An arginine on a loop, flanked by a phenylalanine and an asparagine, marks this site on an ASCH domain-containing protein from Candidatus Levybacteria. Every structure and outcome here is computed, and none is measured in an assay.

Target: MHYLLHLPERPFRSIKKGTKKAEGRVFRNTTPYHEMKSGDTITFVNEDTEEKMDVDVLFVHHYPDARKMLVVEGVENISSYGGTIEESIKRYNSFTNYKENIPKYGIYAIGVKPIVKK

Starting antibody Fv: VH: QVQLVQSGAEVKKPGASVKVSCKASGYTSTIYTMNWVRQAPGQGLEWMGWIYAKLGLIDYAQKVQGRVTMTADTSTSTAYMDLRSLRSDDTAVYYCARNDLLKHDNGMDVWGQGTTVTVSS VL: DIVMTQTPLSLSVTPGQPASISCKSSQSLVDRDRNNDLYWYLQKPGQPPQLLIYEASNRFSGVPDRFSGSGSGTDFTLKISRVEAEDVGIYYCMQNLQNPLTFGQGTKVEIK

This is the structural model for those sequences.
Amino acid sequence: MHYLLHLPERPFRSIKKGTKKAEGRVFRNTTPYHEMKSGDTITFVNEDTEEKMDVDVLFVHHYPDARKMLVVEGVENISSYGGTIEESIKRYNSFTNYKENIPKYGIYAIGVKPIVKK
Amino acid sequence: QVQLVQSGAEVKKPGASVKVSCKASGYTSTIYTMNWVRQAPGQGLEWMGWIYAKLGLIDYAQKVQGRVTMTADTSTSTAYMDLRSLRSDDTAVYYCARNDLLKHDNGMDVWGQGTTVTVSS
Amino acid sequence: DIVMTQTPLSLSVTPGQPASISCKSSQSLVDRDRNNDLYWYLQKPGQPPQLLIYEASNRFSGVPDRFSGSGSGTDFTLKISRVEAEDVGIYYCMQNLQNPLTFGQGTKVEIK
């Protein structure tokens, strides 16, 4: 399967550099993150520049909350902003509906790797 | 073609329960949410909740929380909405409506024909 | 809850003339993927609702091109370039940004 997702410049650039290895997403009634699996692909669109990047999906891991995801995956692999686990949790809870929806649906860590084209 | 066929009209007394079924045909995917929407006589549309059967995810509107149970039987492609402790203001047409998560043209794209539930003493 | 407010609540149109319906939300409907999670439905007399427009501006498959949606954020518009007799019914906007999903009050469109 192939998916289209948007990212701000900072996490977009971090994935392209390879420093951010996973993207955190909460289930929505518009995108089936849980159906993504190894071998699927994503096109990320940079919200700020409209630059595109194709990535391979390496894994999809499901966690009951953001803390568990950040501990198990490693903050450095998920966060493009640096800082503490507490700062990252606060950031996730600041996204539209994440504070309410993480307790209901959990959160998905989508492992990604840029596809290098010749 | 995809169709949603609902169970027939029901007449109930206050305090009773009703269980409306919604059978999908023409489907090959399980990657959708089934929504339940009701419409009181002469009124607008009111969302009651949805179920995502594949993952067992459910969300109910607060107004019906505690009185409603939404379930699905994937072997028969049938969703159910069970509303308990009926009141006269539950009189409405009850629709099931799917939201296909794999299509980029998301939204409630297929609706059942509606099930009229009348609650009267 | 996100409140959806439609104007007008009723509209009487001469066949062949344009119609315009406004929908305003109590907060921005822009999601994390920069989509506007706003939907338009038509409920014809005696029928269930049918999807017309998804994500503010995209016509659903089979919807005539005389229907167009526009707007972003909190302000949205449905336009019918030339109203036909089959367009009679009640039009609803709906948001799908957050639960509970909420509808506008509806706009009844009639032929005069």
């Amino acid at each position: 399967m192939h998916y289209l997702l948007h990212l701000p410049e900072r996490p977009f650039r971090s994935i392209k550099k390879g420093t951010k290895k996973a993207e955190g997403r909460v289930f929505r009634n518009t995108t089936p993150y849980h159906e993504m699996k190894s071998g699927d692909t994503i096109t990320f669109v940079n919200e700020d520049t409209e630059e595109k990047m194709d990535v391979d999906v390496l894994f999809v891991h499901h966690y009951p909350d953001a803390r568990k995801m950040l501990v198990v995956e490693g903050v450095e692999n998920i966060s493009s902003y640096g800082g503490t686990i507490e700062e990252s949790i606060k950031r996730y809870n600041s996204f539209t509906n994440y504070k309410e929806n993480i307790p209901k649906y959990g959160i998905y860590a989508i492992g990604v790797k840029p596809i290098v084209k010749k | 073609q995809v169709q949603l066929v609902q169970s027939g009209a029901e007449v109930k007394k206050p305090g009773a329960s009703v269980k409306v079924s919604c059978k999908a045909s023409g489907y090959t995917s399980t990657i959708y949410t089934m929504n339940w929407v009701r419409q009181a006589p002469g009124q607008g549309l009111e969302w009651m909740g949805w179920i995502y059967a594949k993952l067992g995810l459910i969300d109910y509107a607060q107004k019906v929380q505690g009185r409603v149970t939404m379930t699905a039987d994937t072997s028969t492609s049938t969703a159910y909405m069970d509303l308990r402790s009926l009141r006269s203001d539950d009189t409405a047409v009850y629709y099931c409506a799917r939201n296909d998560l794999l299509k980029h043209d998301n939204g409630m794209d297929v609706w059942g024909q509606g099930t009229t539930v009348t609650v009267s003493s | 809850d996100i409140v959806m407010t439609q104007t007008p609540l009723s509209l009487s149109v001469t066949p062949g003339q344009p119609a315009s319906i406004s929908c305003k939300s109590s907060q921005s409907l822009v999601d994390r993927d920069r989509n506007n999670d706003l939907y338009w439905y038509l409920q014809k007399p005696g029928q269930p609702p049918q999807l017309l427009i998804y994500e503010a501006s995209n016509r659903f498959s089979g919807v005539p091109d005389r229907f167009s949606g526009s707007g972003s954020g909190t302000d949205f518009t449905l336009k019918i370039s030339r109203v036909e007799a089959e367009d009679v019914g009640i039009y609803y906007c709906m948001q799908n940004l957050q639960n509970p999903l909420t509808f506008g009050q509806g706009t009844k469109v009639e032929i005069k």

Binder residues carry HC or LC, for heavy or light chain, and unlabelled residues are the target's. Numbering is sequential along each chain. Initially the HC covers Phe27, Asn29, Pro32 and His34, while the LC forms salt bridges with Glu23, Arg25 and Arg28. Each variant is compared with the working design, the best so far.

## Variant 1

What happens with HC D105V, HC N106S and LC N99D?

Result: Predicted binding is improved, and all three mutations enter the working design. LC Asp99 trades the asparagine's hydrogen bond to Tyr105 for a salt bridge with Arg28. HC Ser106 only grazes Thr30, where asparagine rested, and HC position 105 has no steady contact either way. The new charge pair is a plausible cause, though it is not tested alone.

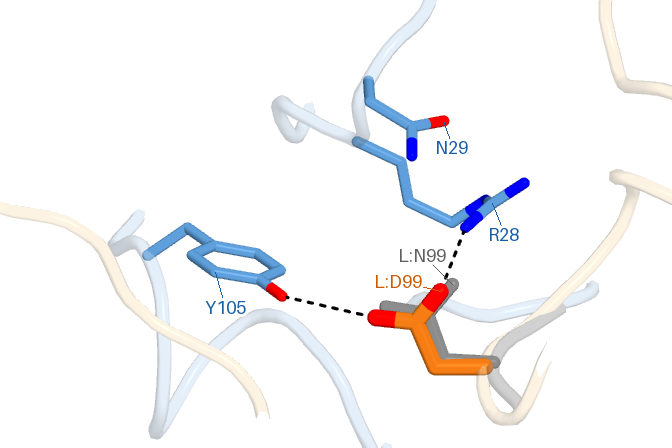
LC N99D, with the old side chain gray, the new one orange, and target Arg28, Asn29 and Tyr105 blue. Dashes in these pictures mark polar contacts in a single prediction; the discussion ignores those that don't recur across predictions.

## Variant 2

How do HC L57R and HC L101M fare together?

Result: Predicted binding is essentially unchanged, so neither is kept. HC Arg57 retains leucine's contacts with Phe27 and Tyr105 and adds a hydrogen bond to Tyr108. HC Met101 holds Phe27 and Asn29 but releases Thr30 and Pro32. Gains and losses may cancel.

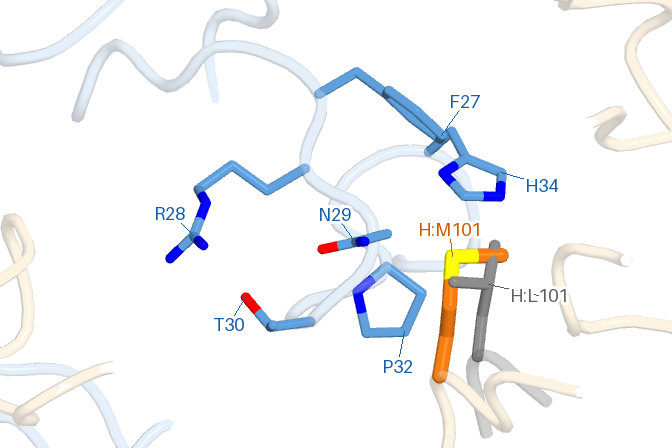
HC L101M beside target Phe27, Asn29, Thr30 and Pro32.

## Variant 3

What does an added negative charge, LC N96D, do?

Result: It is predicted to be very harmful and is rejected. LC Asn96 hydrogen-bonds to Arg28 through both backbone and side chain, whereas the variant cannot be placed reliably. An acid near arginine sounds attractive, but aspartate lacks the amide's hydrogen-bond donor, which this spot may need.

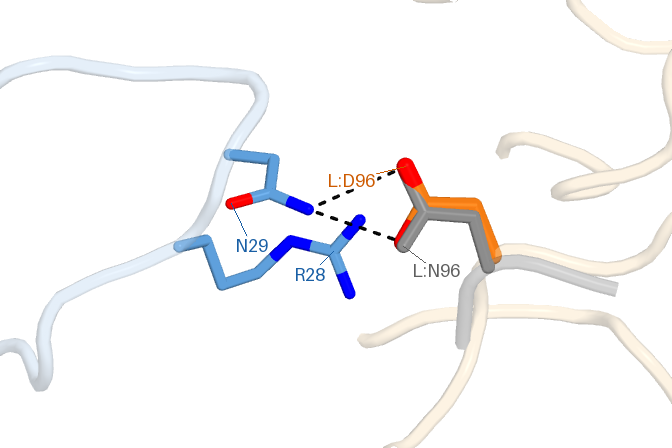
LC N96D with target Arg28 and Asn29.

## Variant 4

What if HC L57R comes with HC L102K and LC D37L?

Result: This variant is expected to be a stronger binder and becomes the working design. HC Arg57 again reaches Tyr108, its long side chain suited to lying against aromatic rings while offering a polar tip. HC Lys102 settles against Met1, which leucine only brushed, and LC Leu37 grazes Thr30 where aspartate had no steady partner. The credit cannot be divided.

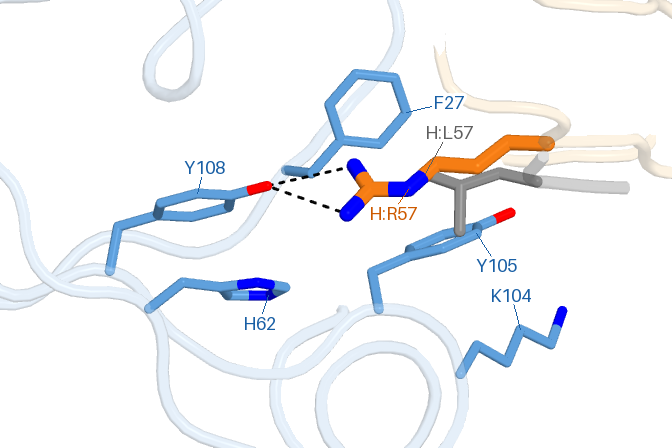
HC L57R among target Phe27, Tyr105 and Tyr108.

## Variant 5

Where do HC W50Y, HC R57L and LC R32I lead?

Result: Predicted binding is sharply reduced, with no dependable model of the complex. LC Arg32 had paired with Glu23, hydrogen-bonded to Gly24 and Tyr98, and rested against Phe95. Isoleucine cannot supply those polar bonds, though shrinking HC Trp50 beside Phe27 and removing HC Arg57 may also contribute.

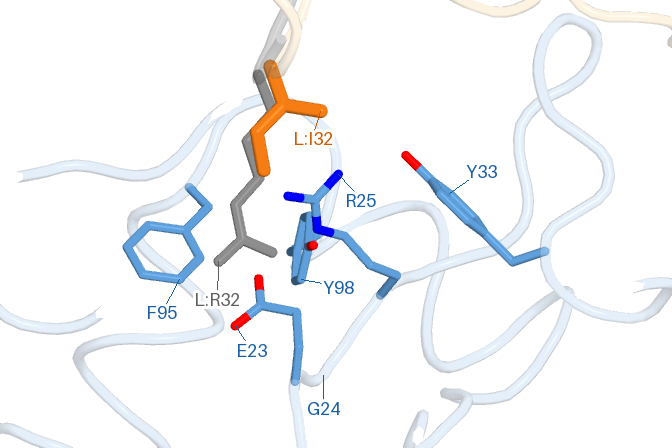
LC R32I near target Glu23, Arg25, Phe95 and Tyr98.

## Variant 6

What should we expect from HC Y52S, HC K102L and LC L97K?

Result: A much weaker binder is expected, and its position is uncertain. Serine is too small to replace HC Tyr52 against Phe27 and His34, and lysine puts a charge where LC Leu97 met Thr96. Either could matter, and HC Lys102 on Met1 is removed as well.

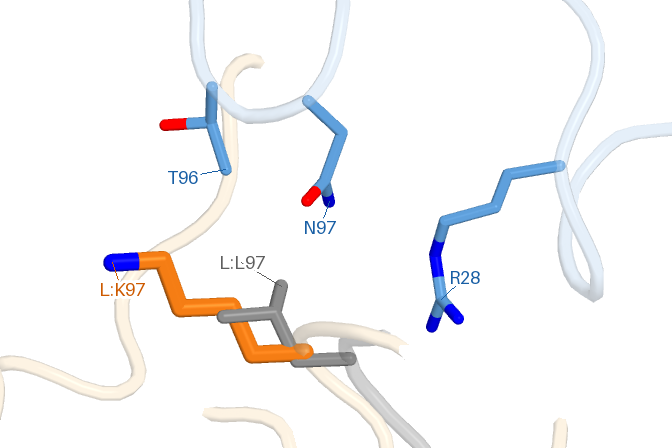
LC L97K with target Arg28, Thr96 and Asn97.

## Variant 7

How does the site take HC L55I, HC L101F and LC D99E?

Result: The set is predicted to be very harmful. HC Ile55 still meets His34, and HC Phe101 exchanges Thr30 for Phe27. LC Glu99, one carbon longer than aspartate, leaves Arg28 for Lys104 and Tyr105, while LC Asn96 and LC Leu97 lose their backbone bonds to Arg28. That loosening may outweigh the new contacts, including a salt bridge from LC Asp31 to Arg28.

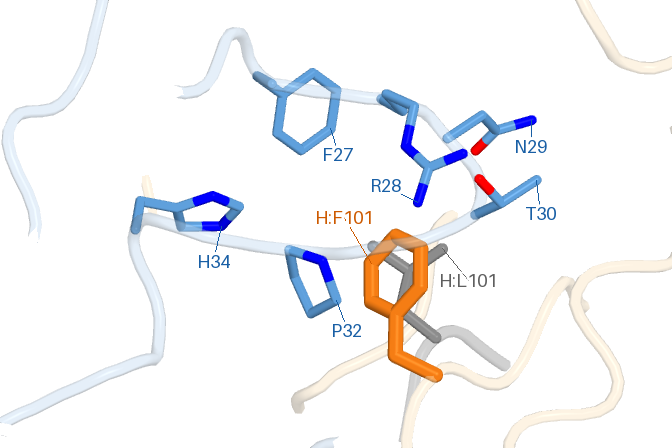
HC L101F beside target Phe27, Asn29, Thr30 and Pro32.

## Variant 8

What follows from HC I58T, HC K102I and LC N96R?

Result: Predicted binding is greatly reduced, and no trustworthy pose emerges. Replacing LC Asn96 puts a bulky positive group beside Arg28, a likely source of repulsion. HC Ile58 had no steady contact and HC Lys102 lay against Met1, but their roles cannot be separated here.

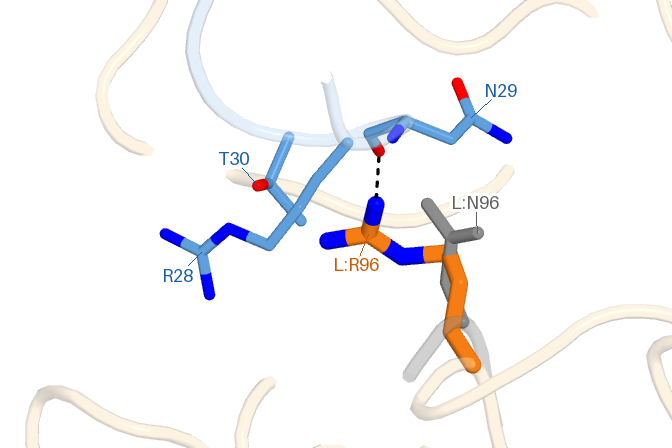
LC N96R with target Arg28, Asn29 and Thr30.

## Variant 9

What about LC L37Q, LC D99E and LC L101W?

Result: The variant is expected to be a weaker binder. LC Gln37 grazes Thr30 as leucine did, and LC Trp101 makes fuller contact with Asn29. LC Glu99 again turns from Arg28 to Lys104, and the same backbone bonds to Arg28 disappear. The repetition suggests that the acid's length matters.

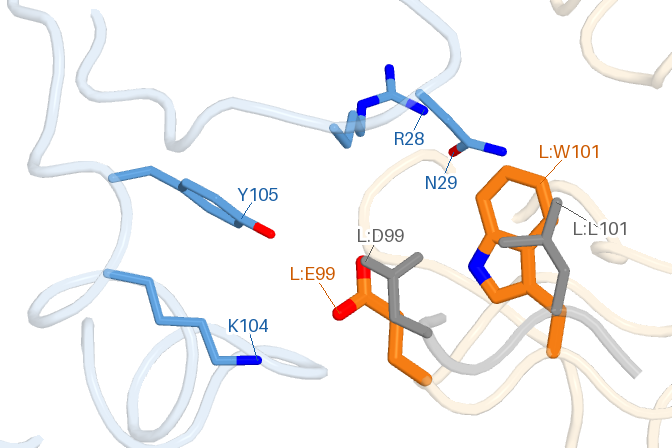
LC D99E and LC L101W with target Arg28, Asn29, Lys104 and Tyr105.

## Variant 10

What does HC L101M do alone?

Result: It is predicted to be helpful and joins the working design. Leucine here touched Asn29, Thr30 and Pro32, while methionine lies against Phe27 and Asn29. Its flexible, sulfur-bearing chain may fit the aromatic ring better. Variant 2 showed no net gain with this mutation, so its surroundings probably count.

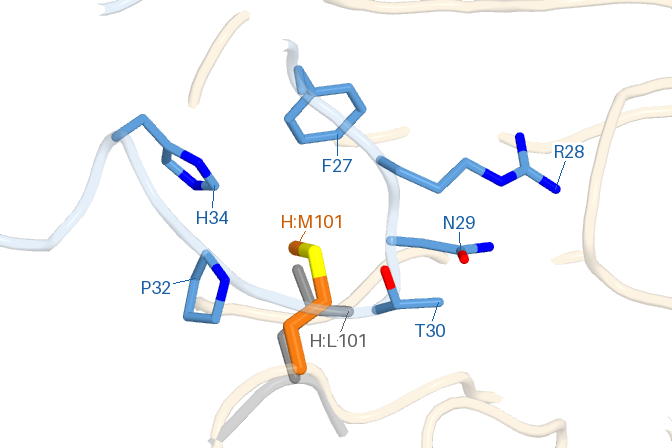
HC L101M with target Phe27, Asn29, Thr30 and Pro32.

## Variant 11

How do HC I31K and HC N99Q affect things?

Result: Predicted binding is reduced. HC Ile31 rested against Glu35, but lysine finds no steady partner despite its complementary charge. HC Gln99 keeps the hydrogen bond to the Asn29 backbone, while LC Asn96 loses its bond to Asn29. Either loss could be responsible.

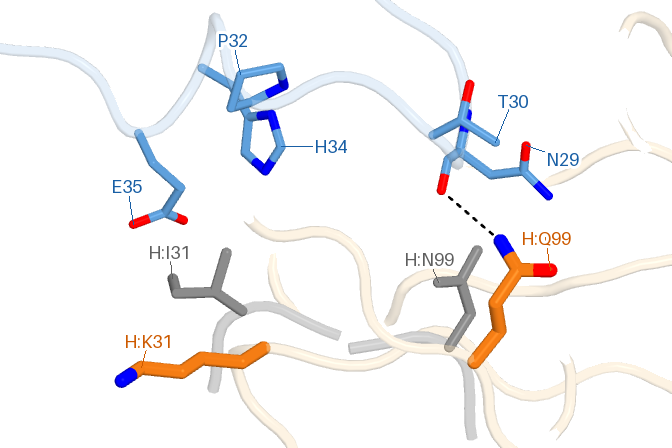
HC N99Q and HC I31K with target Asn29, Pro32 and Glu35.

## Variant 12

What comes of pairing LC N96Y with LC D99M?

Result: The pair is predicted to be severely harmful. LC Tyr96 leans on Asn29 and Thr30 without asparagine's hydrogen bonds, and LC Met99 gives up the Arg28 salt bridge and hardly reaches Asn29. Bulk appears to be a poor substitute for polar bonds to Arg28.

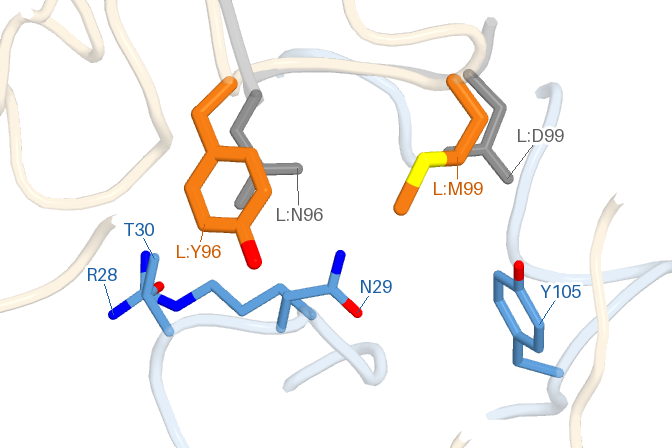
LC N96Y and LC D99M near target Arg28, Asn29 and Thr30.

## Variant 13

And if HC K102L is combined with LC R34N?

Result: Predicted binding is improved, and both are carried forward. HC Leu102 only brushes Met1 and Pro32, much as lysine had come to brush Met1. LC Asn34 stays against Glu47 but loses the salt bridge, and LC Arg32 loses its hydrogen bond to Tyr98. These contacts do not explain the gain.

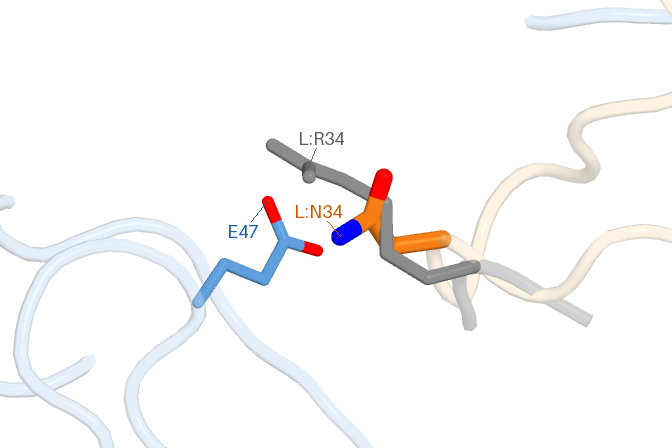
LC R34N beside target Glu47.

## Variant 14

How does a shorter polar side chain, HC R57N, perform?

Result: This single mutation is predicted to be harmful. Asparagine keeps Tyr105 but loses Phe27 and the hydrogen bond to Tyr108. Neighbouring HC residues pick up contacts with Phe27 and Tyr105, apparently without making up for arginine's reach.

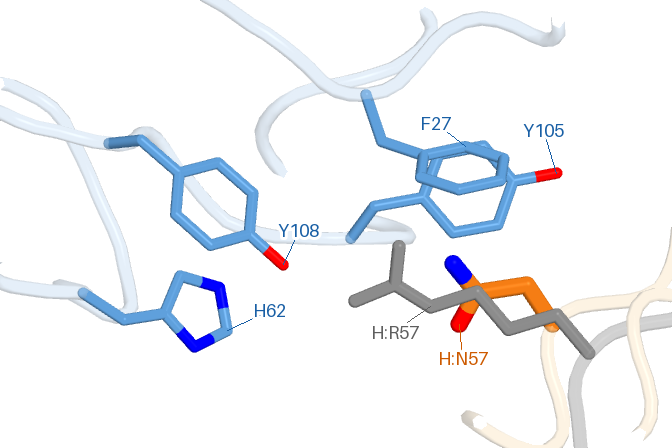
HC R57N with target Phe27, Tyr105 and Tyr108.

## Variant 15

What is the effect of HC Y52H, HC H104T and LC L97H?

Result: A far weaker binder is expected, with no reliable bound arrangement. HC His104 had barely reached Leu4, so suspicion falls on losing HC Tyr52 at Phe27 and His34, or LC Leu97 at Thr96. As in variant 6, the two change together, so neither can be singled out.

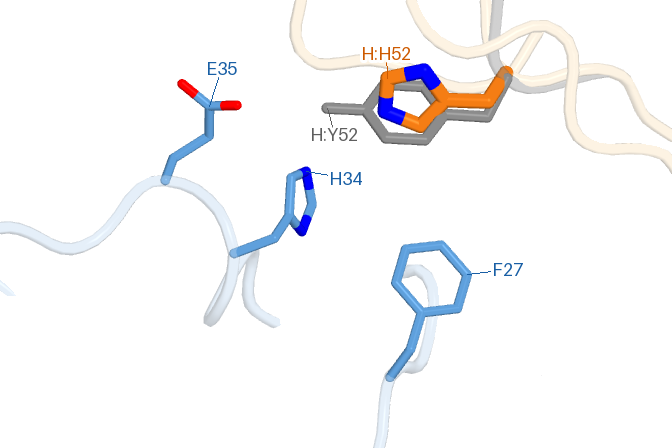
HC Y52H, laid onto the earlier design's pose, with target Phe27, His34 and Glu35.

## Variant 16

How do HC R57M, LC N34S and LC L97Q turn out?

Result: Predicted binding is reduced. HC Met57 covers Phe27 and Tyr105 but makes no hydrogen bond to Tyr108. LC Ser34 shifts from Glu47 to His6, and LC Gln97 preserves leucine's contacts. The missing Tyr108 bond is one plausible cause.

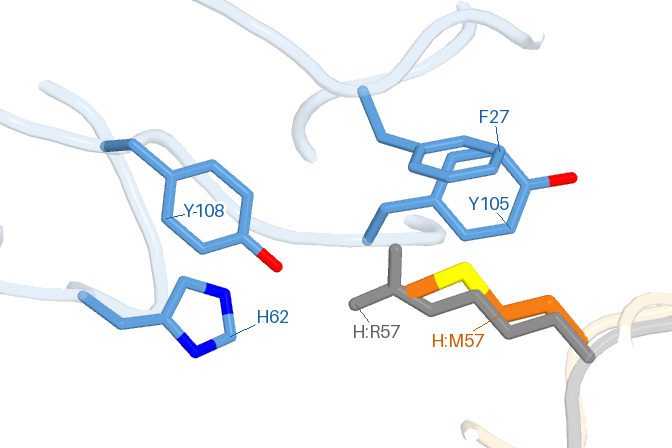
HC R57M beside target Phe27, Tyr105 and Tyr108.

## Variant 17

What do two aromatic replacements, HC R57Y and LC L37F, bring?

Result: Together they are predicted to be harmful. LC Phe37 rests on Thr30, as leucine does in the working design. HC Tyr57 keeps Phe27 and Tyr105 but misses Tyr108, again suggesting that covering those two rings is only part of arginine's contribution.

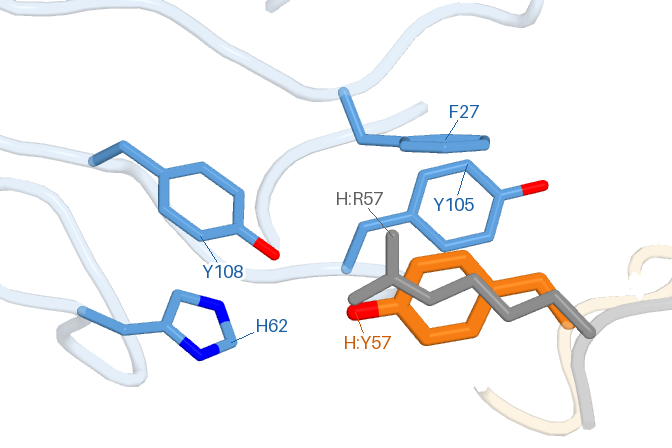
HC R57Y among target Phe27, Tyr105 and Tyr108.

## What the target asks of a binder

Variant 13 is the best overall, with predicted binding greatly improved over the start. It carries HC L57R, HC L101M, HC D105V, HC N106S, LC R34N, LC D37L and LC N99D.

Final design: VH: QVQLVQSGAEVKKPGASVKVSCKASGYTSTIYTMNWVRQAPGQGLEWMGWIYAKLGRIDYAQKVQGRVTMTADTSTSTAYMDLRSLRSDDTAVYYCARNDMLKHVSGMDVWGQGTTVTVSS VL: DIVMTQTPLSLSVTPGQPASISCKSSQSLVDRDNNNLLYWYLQKPGQPPQLLIYEASNRFSGVPDRFSGSGSGTDFTLKISRVEAEDVGIYYCMQNLQDPLTFGQGTKVEIK

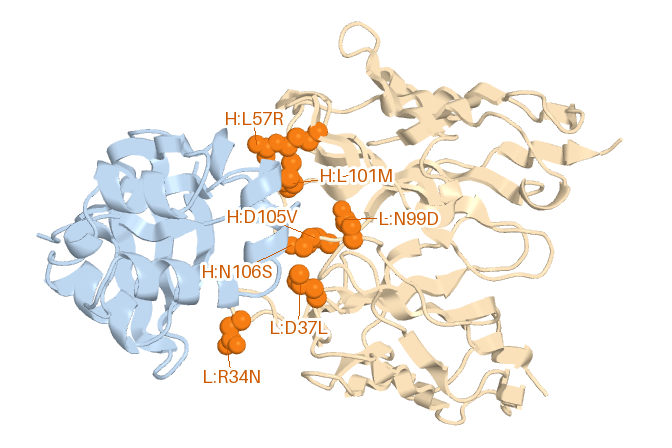
The final complex, with the target pale blue, the binder pale orange and side chains that differ from the start as orange spheres.

The predictions favor short polar partners for Arg28: an amide at LC 96 and aspartate at LC 99. Around Phe27 they favor long, flexible side chains, with methionine at HC 101 and an arginine at HC 57 that also reaches Tyr108. HC Tyr52 on His34, LC Arg32 on Glu23, HC Ile31 on Glu35 and LC Leu97 on Thr96 look worth keeping, although each is changed only alongside other mutations.

They argue against charge or bulk at LC 96, a longer acid or a nonpolar residue at LC 99, and replacements at HC 57 that surrender Tyr108. New salt bridges to Lys104 do not appear to repay a looser hold on Arg28.